Biochemist: The target is a JAB domain-containing protein from Pseudomonadota, possibly just one domain of it, and the binder is a helical minibinder of 86 residues.

Target sequence: MIVLCNVNAIDTTLAHLREAGSRNCEGIVLWLGRRTPSAIHVEAVYRPAHVAREDMFHIPPASMTALQAELRQRRLMVAAQVHSHPLEAFHSRADDQWAIIRHEGALSLVIPYFASQTTTGTFLKDAKVYQFSANAKWTEVPSKEVSSSWLQIK

Starting binder: NLFEKFADLLGAVNFQYIAKYGEEKSDKVDEMEELLEKLRKKLSKKELKEVYKKIKKDLIEGAEKETAEEQMEKVLKELKEVAKKN

This is the structural model for those sequences.
Amino acid sequence: MIVLCNVNAIDTTLAHLREAGSRNCEGIVLWLGRRTPSAIHVEAVYRPAHVAREDMFHIPPASMTALQAELRQRRLMVAAQVHSHPLEAFHSRADDQWAIIRHEGALSLVIPYFASQTTTGTFLKDAKVYQFSANAKWTEVPSKEVSSSWLQIK
Amino acid sequence: NLFEKFADLLGAVNFQYIAKYGEEKSDKVDEMEELLEKLRKKLSKKELKEVYKKIKKDLIEGAEKETAEEQMEKVLKELKEVAKKN
């Protein structure tokens, strides 16, 4: 099912990732959305409270509880996680292991260079997109399939 | 304490289910919460600790080969079996 994300959500995402990058840290946000028969519509960009470490993100139990309450209260689901890397975009073994979301069909996006060179106009080109398969593996979405089948900026 | 640790463990499984479906399909989350409370009332502290250890071990062993949905179903099945015996 295709994920539809508006320009404001992209701008907010990049602002969060660049803020973390200004501190030489990887950033992460979640795209919260609603399912319709034809698409998942991103309605919020959510930054979970977390402890950033040199080698991983750690989301304490209280932060996970708060996120779960947010999802239930607002009747939202998690369409994607979006995080940044200091250099090139790829899904590392650590990213696979410490992903916040692990449901079939979830998207994980990685933005290179702390999002410092990515704009709303280059977002789909710069991002590496992965989806979580029924085999419990993160699978790269081929770049030419992203905008046709997986993710559109409206 | 043990009950809080158990609730946190099950909360992680519940989160992944809610992350996929939102509130729309929350019945399995509600069932899991009800089963945990039932076991809290029926089991001794020692018995509850043994159930916690088994479920934690099973979740760790399945972590890299099971989806969130598969882990939810497995935990519900295990909790139901314990509740049925007691």
């Amino acid at each position: 099912m295709i994920v539809l994300c508006n320009v404001n959500a992209i701008d907010t995402t990049l602002a969060h990732l660049r803020e973390a990058g200004s501190r030489n840290c990887e950033g992460i946000v979640l795209w919260l959305g609603r399912r319709t028969p034809s698409a998942i519509h991103v309605e919020a960009v959510y930054r979970p409270a977390h402890v950033a470490r040199e080698d991983m993100f750690h989301i304490p139990p209280a932060s996970m509880t708060a996120l779960q309450a947010e999802l239930r209260q607002r009747r939202l689901m998690v369409a994607a996680q979006v995080h940044s890397h200091p250099l090139e975009a790829f899904h590392s073994r650590a990213d696979d292991q410490w992903a916040i979301i692990r449901h079939e069909g979830a998207l994980s996006l990685v933005i290179p260079y702390f999002a410092s060179q990515t704009t709303t106009g280059t977002f789909l080109k710069d991002a590496k997109v992965y989806q979580f398969s029924a085999n419990a593996k993160w699978t790269e979405v081929p770049s030419k399939e992203v905008s046709s089948s997986w993710l559109q900026i409206k | 304490n043990l009950f809080e640790k158990f609730a946190d463990l099950l909360g992680a499984v519940n989160f992944q289910y809610i992350a996929k479906y939102g509130e729309e399909k929350s019945d399995k989350v509600d069932e899991m919460e009800e089963l945990l409370e039932k076991l809290r009332k029926k089991l001794s502290k020692k018995e509850l600790k043994e159930v916690y250890k088994k479920i934690k071990k099973d979740l760790i062993e399945g972590a890299e080969k099971e989806t969130a949905e598969e882990q939810m179903e497995k935990v519900l099945k295990e909790l139901k079996e314990v509740a049925k015996k007691n």

Where do they meet?

Structural biologist: The binder's first helix lies against a target helix bearing Met64, Leu67, Gln68, Leu71 and Arg72, near the Val78 strand and the loop from Ile100 to Glu104. All structures and binding effects here are computed, not measured. Each trial mutates the best binder so far, the parent sequence; the partners we name for its residues belong to the target.

Biochemist: The first trial is K38E+A63M+A68V. Lys38 has no stable partner, Ala63's backbone hydrogen-bonds to Arg102, and Ala68 rests on His103. Does this compromise predicted binding relative to the starting design?

Structural biologist: No, it's a predicted improvement, and becomes the parent sequence. Val68 stays on His103, perhaps covering it better, while Glu38 and Met63 make no lasting contact. An unfavorable approach of binder Glu69 to target Glu104 also disappears, though no single mutation can take the credit.

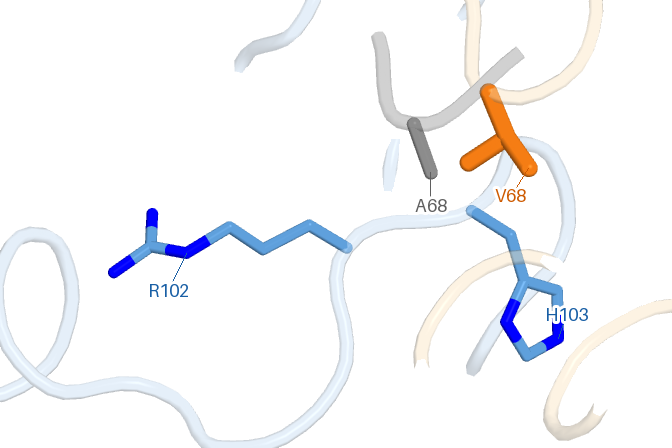
A68V beside target Arg102 and His103, with the old side chain gray, the new one orange and target residues blue. Dashes in these pictures mark polar contacts in a single prediction; a bond that most other predictions lack is treated as absent in the text.

Biochemist: Phe15 sits against Met64, Leu67, Ile100 and Ile101. Ala19 touches Val78, with a backbone-to-backbone hydrogen bond, and Glu23 lies by Arg75 and salt-bridges Arg72. Does F15H+A19S+E23S do anything to predicted binding at all?

Structural biologist: Yes, it weakens it greatly, leaving no reliable modelled placement. Putting polar groups against a greasy surface while removing a salt bridge is a plausible cause.

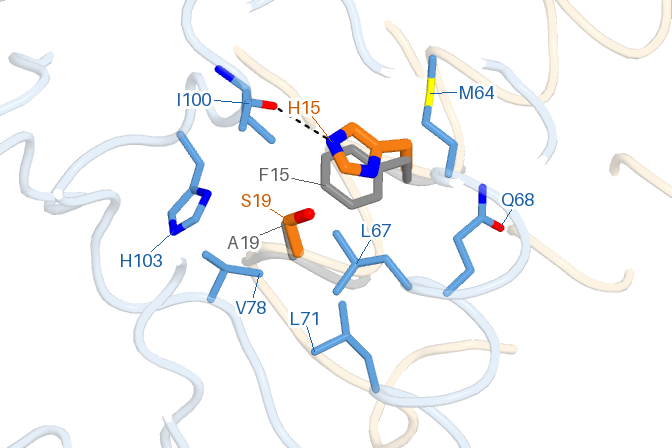
F15H and A19S near target Met64, Leu67, Val78 and Ile100.

Biochemist: Is I18K+E23V+E64Q predicted to be neutral? Ile18 nestles against Gln68, Leu71 and Arg72, Glu23 pairs with Arg72, and Glu64 grazes Ala136.

Structural biologist: No, it's highly detrimental in the prediction, and the binder's position becomes uncertain. Adding a positive charge near Arg72 while removing its acidic partner probably hurts.

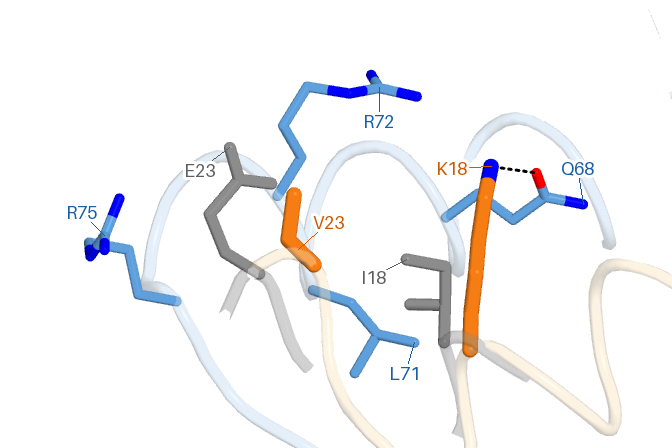
I18K and E23V with target Gln68, Leu71, Arg72 and Arg75.

Biochemist: Lys20 lies on His103 and hydrogen-bonds to Arg35 through its own backbone. If K20R+E23M were made, changing it along with Arg72's partner, would predicted binding suffer?

Structural biologist: Yes, badly, with no trustworthy arrangement. Arginine preserves the charge at 20, so I suspect the missing acid at 23, although its bulkier head could also matter.

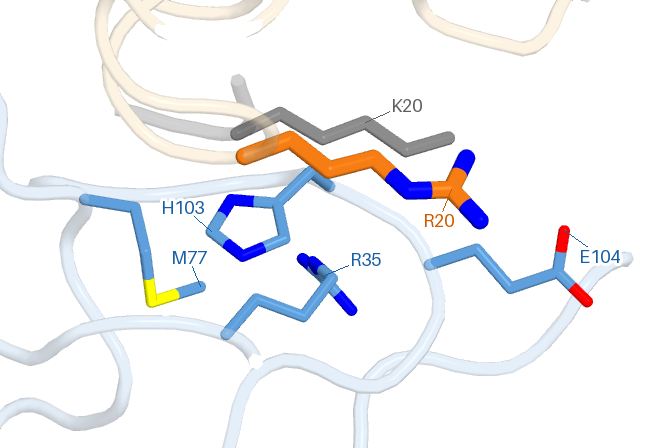
K20R near target Arg35, Met77, His103 and Glu104.

Biochemist: In the first helix, Gly11 only skims Gln68 and Phe15 covers the patch around Met64. In the second, Asp30 salt-bridges Arg72. Does G11L+F15L+D30E compromise predicted binding?

Structural biologist: No, it's a predicted improvement, and we carry all three forward. Leu11 contacts Met64, Thr65 and Gln68, and Leu15 contacts Met64, Leu67 and Gln68. Glu30 hardly reaches Arg72, so the gain probably comes from the leucines fitting along the target helix. Leucine also favors a helix more than glycine does.

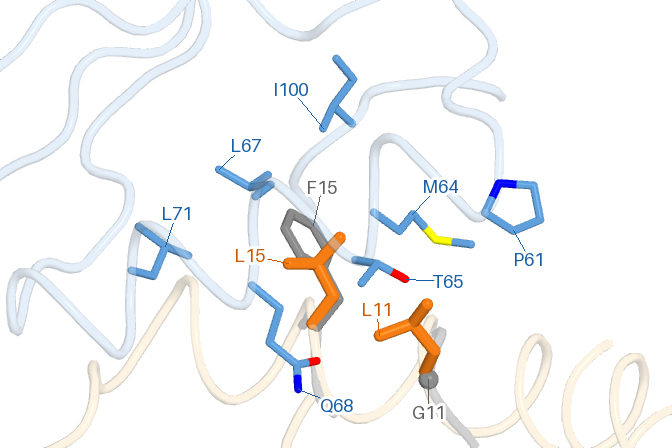
F15L and G11L against target Met64, Thr65, Leu67 and Gln68.

Biochemist: Ala12 touches Met64, and Glu23 still lies against Arg72 and Arg75. Does A12Y+E23D do anything to modelled binding?

Structural biologist: Yes, it strengthens it in the model, giving a new parent sequence. Tyr12 spans Met56, Phe57, His58 and Met64, while the shorter Asp23 salt-bridges Arg75. Binder Asp8 and Leu9 now reach Phe57, and binder Lys56 pairs with Asp55. The ring seems to extend the interface onto this target loop, though the two mutations aren't separated.

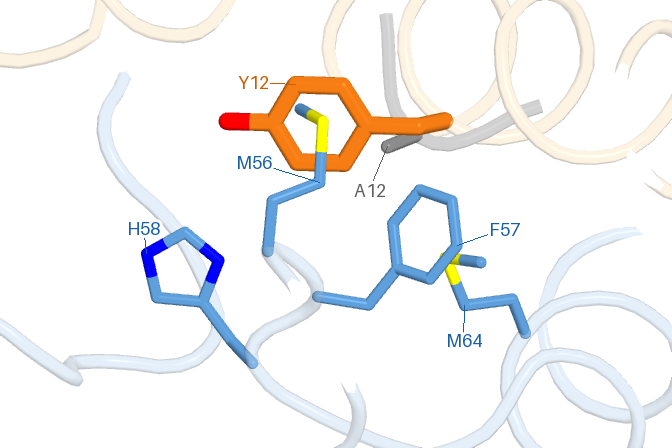
A12Y with target Met56, Phe57, His58 and Met64.

Biochemist: Y12L+A19E replaces that ring and the alanine against Val78. Is it neutral as far as predicted binding goes?

Structural biologist: No, it's predicted to be very detrimental. Leu12 retains only Met64, and binder Asp8 and Leu11 lose contacts. Glu19 keeps the Val78 bond and adds hydrogen bonds to His103 and the Arg102 backbone, but these may not repay burying a charge and abandoning the loop.

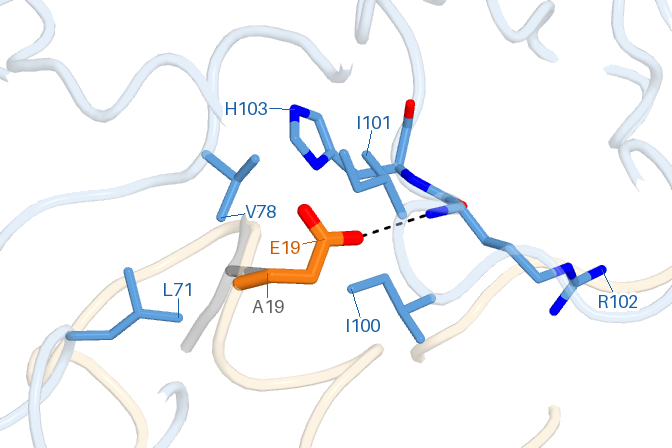
A19E among target Val78, Ile101, Arg102 and His103.

Biochemist: Leu11 covers Met64, Thr65 and Gln68, while Lys41 has no regular partner. With L11G+K41E, would predicted binding suffer?

Structural biologist: Yes, it would suffer in the model. Gly11 merely brushes Gln68, and Glu41 stays off the target. That points to lost leucine packing, and perhaps a less stable helix.

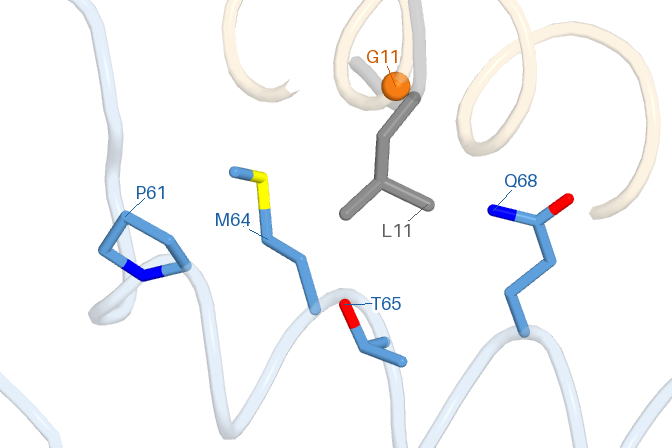
L11G beside target Pro61, Met64, Thr65 and Gln68.

Biochemist: L11W+D23M+K56Y changes the same leucine, the acid paired with Arg75, and the third-helix lysine that bridges to Asp55 and touches Met56. Does it compromise predicted binding?

Structural biologist: Yes, severely. Trp11 is modelled scarcely touching Gln68, so its extra bulk buys no packing. Met23 rests on Arg72 and Tyr56 on Asp55 and Met56, but both salt bridges are gone. Any of these losses could contribute.

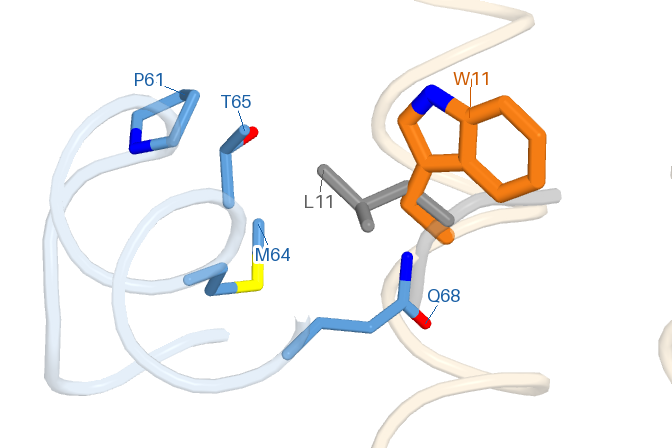
L11W with target Pro61, Met64, Thr65 and Gln68.

Biochemist: Around the end of the first helix, Tyr21 grazes Met77, Gly22 grazes Leu76 and Met77, and Glu24 grazes Arg35. Does Y21I+G22E+E24I affect predicted binding at all?

Structural biologist: Yes, it weakens it sharply in the prediction. Ile21 comes away, Ile24 meets Arg75, and Glu22 contacts Arg34, Arg35, Leu76 and Met77, hydrogen-bonding to Arg35's backbone. Yet binder Leu9, Leu11 and Tyr12 each lose a contact. Replacing glycine may strain the turn and shift the helix.

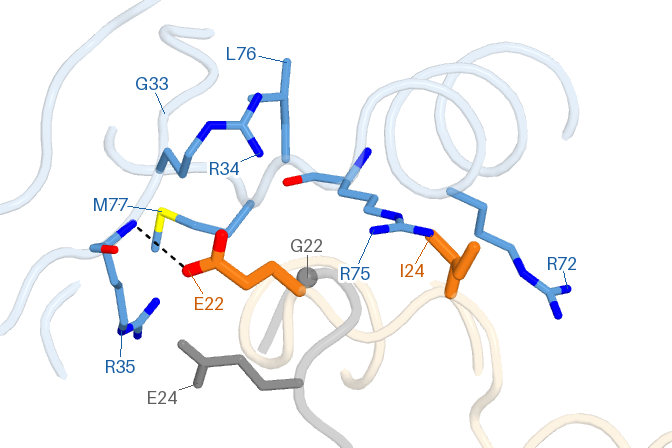
G22E and E24I near target Arg34, Arg35, Arg75, Leu76 and Met77.

Biochemist: Is K20D+M63F+V68W neutral in the prediction? Lys20 meets Arg35 and His103, and Val68 touches His103. In this parent sequence, Met63 lies on Met56 and His58, its backbone bonded to Arg102.

Structural biologist: No, the predicted harm is large, even though Asp20 gains a salt bridge with Arg35. Phe63 contacts Met56, Gln97 and Arg102 but loses His58 and the hydrogen bond, and Trp68 makes only glancing contact. The bulky rings may fit poorly here.

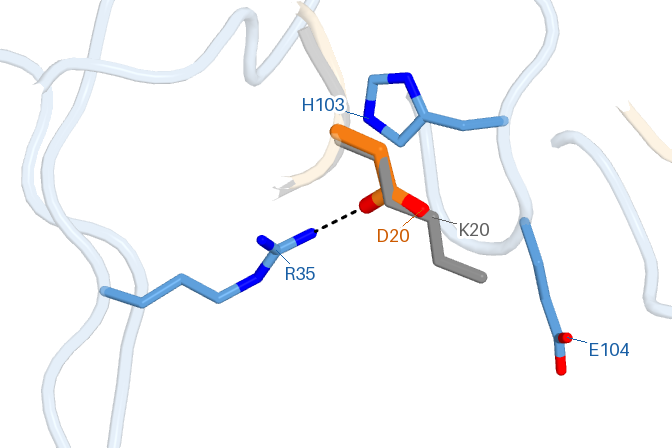
K20D with target Arg35, His103 and Glu104.

Biochemist: Binder Glu33 salt-bridges Arg72, and binder Lys56 does the same with Asp55. If E33D+K56M were made, would modelled binding suffer?

Structural biologist: Yes, it's predicted to suffer greatly. Neither replacement holds a contact, and binder Asp8 and Leu9 leave Phe57. Aspartate is presumably too short to reach Arg72, and methionine has no charge to offer Asp55.

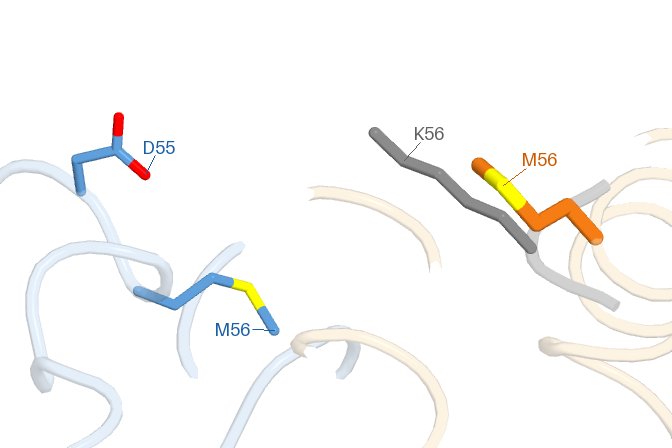
K56M beside target Asp55 and Met56.

Biochemist: Gln16 hydrogen-bonds to the backbone of Ile100 and Arg102, Ile18 rests on Gln68, Leu71 and Arg72, and Ala19 meets Val78. Does Q16K+I18A+A19Y compromise predicted binding?

Structural biologist: Yes, drastically, and no dependable complex is predicted. Tyrosine probably crowds the space at 19, while alanine strips packing from 18 and lysine brings positive charge toward Arg102.

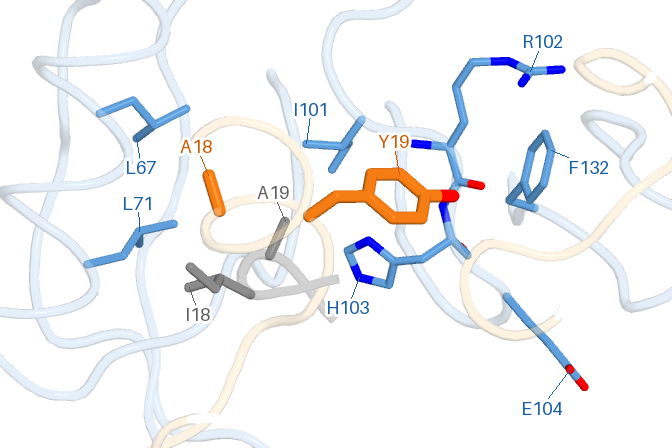
A19Y and I18A, overlaid on the parent sequence's pose, near target Leu67, Leu71, Ile101 and His103.

Biochemist: Q16F+L59R+I60G changes that hydrogen-bonding glutamine plus Leu59 and Ile60, both against Met56. Does it do anything to computed binding?

Structural biologist: Yes, computed binding weakens a great deal. Phe16 leans on Ile100 and Arg102 without the hydrogen bonds, and neither Arg59 nor Gly60 holds the target. Uncovering Met56 is probably costly, and glycine may loosen the third helix.

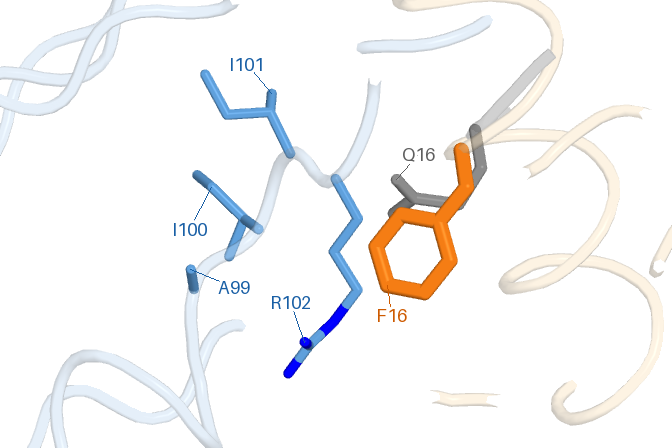
Q16F beside target Ile100, Ile101 and Arg102.

Biochemist: Asp8 touches Phe57 and Pro61, Leu9 touches Met56 and Phe57, and Ala19 adjoins Val78. Is D8L+L9N+A19V expected to be neutral for binding?

Structural biologist: No, it's expected to be highly detrimental, with no convincing placement. Asparagine suits that greasy loop poorly, and branched valine may obstruct the backbone's approach to Val78.

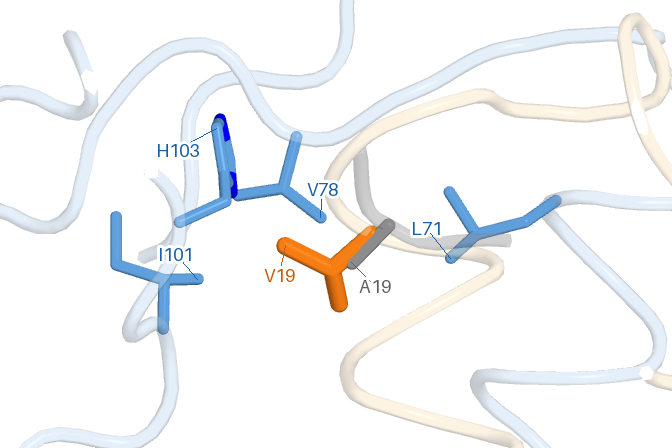
A19V with target Leu71, Val78, Ile101 and His103.

Biochemist: Tyr12 spans Met56, Phe57, His58 and Met64, and Gln16 bonds to the Ile100 and Arg102 backbone. Would predicted binding suffer with Y12F+Q16E?

Structural biologist: No, it would hold roughly steady in the model, and the parent sequence stays. Phe12 keeps the same partners, suggesting the hydroxyl is dispensable. Glu16 only brushes His58 and Arg102, so glutamine's hydrogen bonds seem not to be essential; attraction to the arginine might compensate.

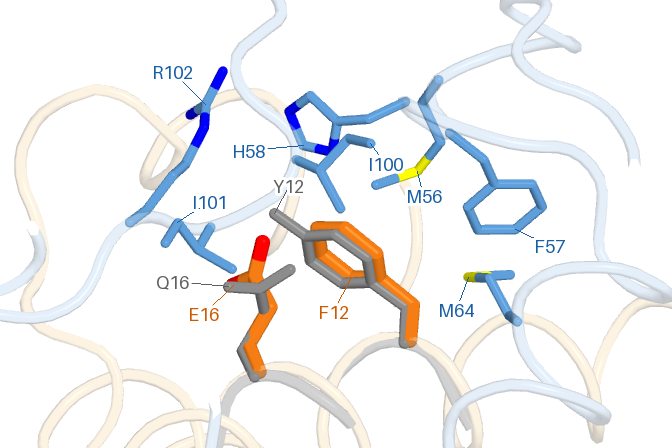
Y12F and Q16E with target Met56, Phe57, His58, Met64 and Arg102.

Biochemist: D8A+Q16L+I60L alters the same glutamine, the aspartate on Phe57 and Pro61, and the isoleucine on Met56. Does it compromise predicted binding?

Structural biologist: Yes, it's predicted to. Ala8 keeps only Pro61, Leu16 touches Arg102 without hydrogen bonding, and Leu60 leaves Met56. Binder Tyr12 and Met63 also lose His58, so a looser hold on that loop may be responsible.

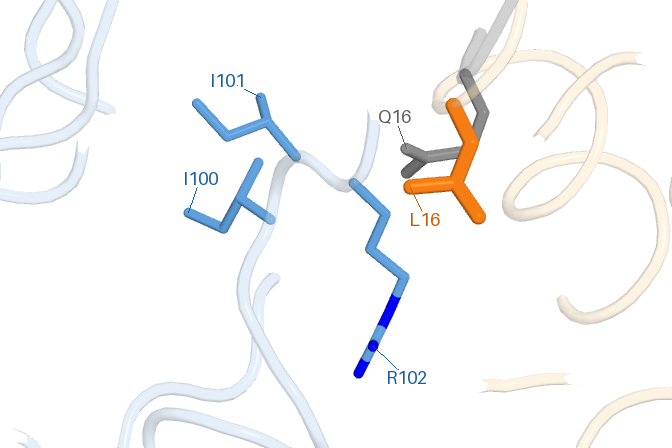
Q16L near target Ile100, Ile101 and Arg102.

Biochemist: Leu15 lies on Met64, Leu67 and Gln68, Gln16 bonds to the target backbone, and Glu24 skims Arg35. Does L15F+Q16T+E24Q change predicted binding at all?

Structural biologist: Yes, it weakens it in the model. Phe15 adds Ile100, but Thr16 makes only faint contact and Gln24 none that lasts. Binder Leu11 slips from Thr65 and Gln68 toward Pro61, so the larger ring may displace the helix.

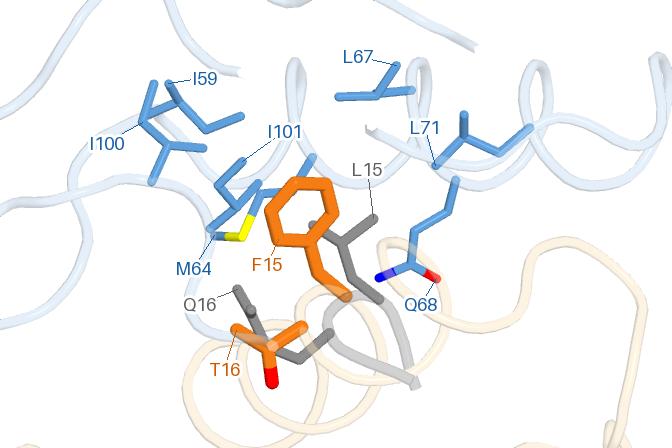
L15F and Q16T with target Met64, Leu67, Gln68 and Ile100.

Biochemist: Leu9 contacts Met56 and Phe57, and Glu33 pairs with Arg72. Is L9I+E33T neutral for predicted binding?

Structural biologist: No, it's predicted to be detrimental. Ile9 retains only Phe57, and Thr33 loses Arg72. Binder Asp23 and Glu30 take over pairing with that arginine, but apparently don't make up for the losses.

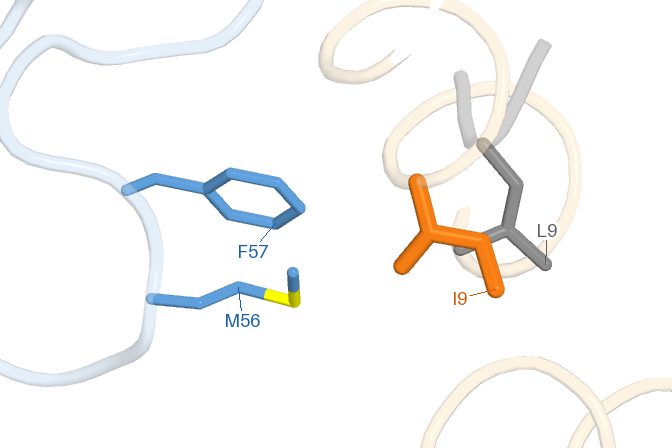
L9I against target Met56 and Phe57.

Biochemist: Which design comes out best overall?

Structural biologist: The one from the sixth trial, carrying G11L+A12Y+F15L+E23D+D30E+K38E+A63M+A68V. It's predicted to bind far better than the starting design, with a confidently modelled interface.

Final binder: NLFEKFADLLLYVNLQYIAKYGDEKSDKVEEMEELLEELRKKLSKKELKEVYKKIKKDLIEGMEKETVEEQMEKVLKELKEVAKKN

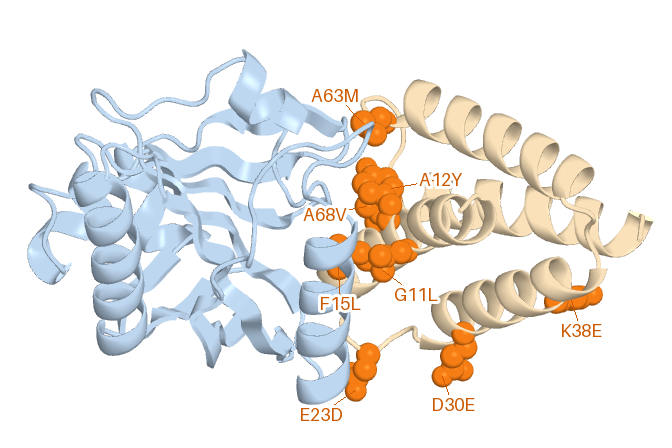
The whole final complex, with the target pale blue, the binder pale orange and side chains that differ from the start as orange spheres.

Biochemist: So what does this target want from a binder?

Structural biologist: The predictions favor a first helix with well-fitted hydrophobic side chains: leucines at 11 and 15 and isoleucine at 18 along the target helix, and tyrosine or phenylalanine at 12 reaching Met56, Phe57 and His58. Binder Leu9, Leu59, Ile60 and Met63 help cover target Met56. They also favor alanine at 19, where the backbone meets Val78, glycine at 22, and glutamine or possibly glutamate at 16.

Around that core, they favor complementary charges: an acid at 23 for Arg72 or Arg75, glutamate at 33 for Arg72, and lysine at 56 for Asp55. They disfavor removing those charges, enlarging 19, putting glycine or tryptophan at 11, and adding bulky rings at 63 and 68. Since the mutations come in groups, these preferences are inferences, but new contacts repeatedly fail to improve predicted binding when the existing packing slips.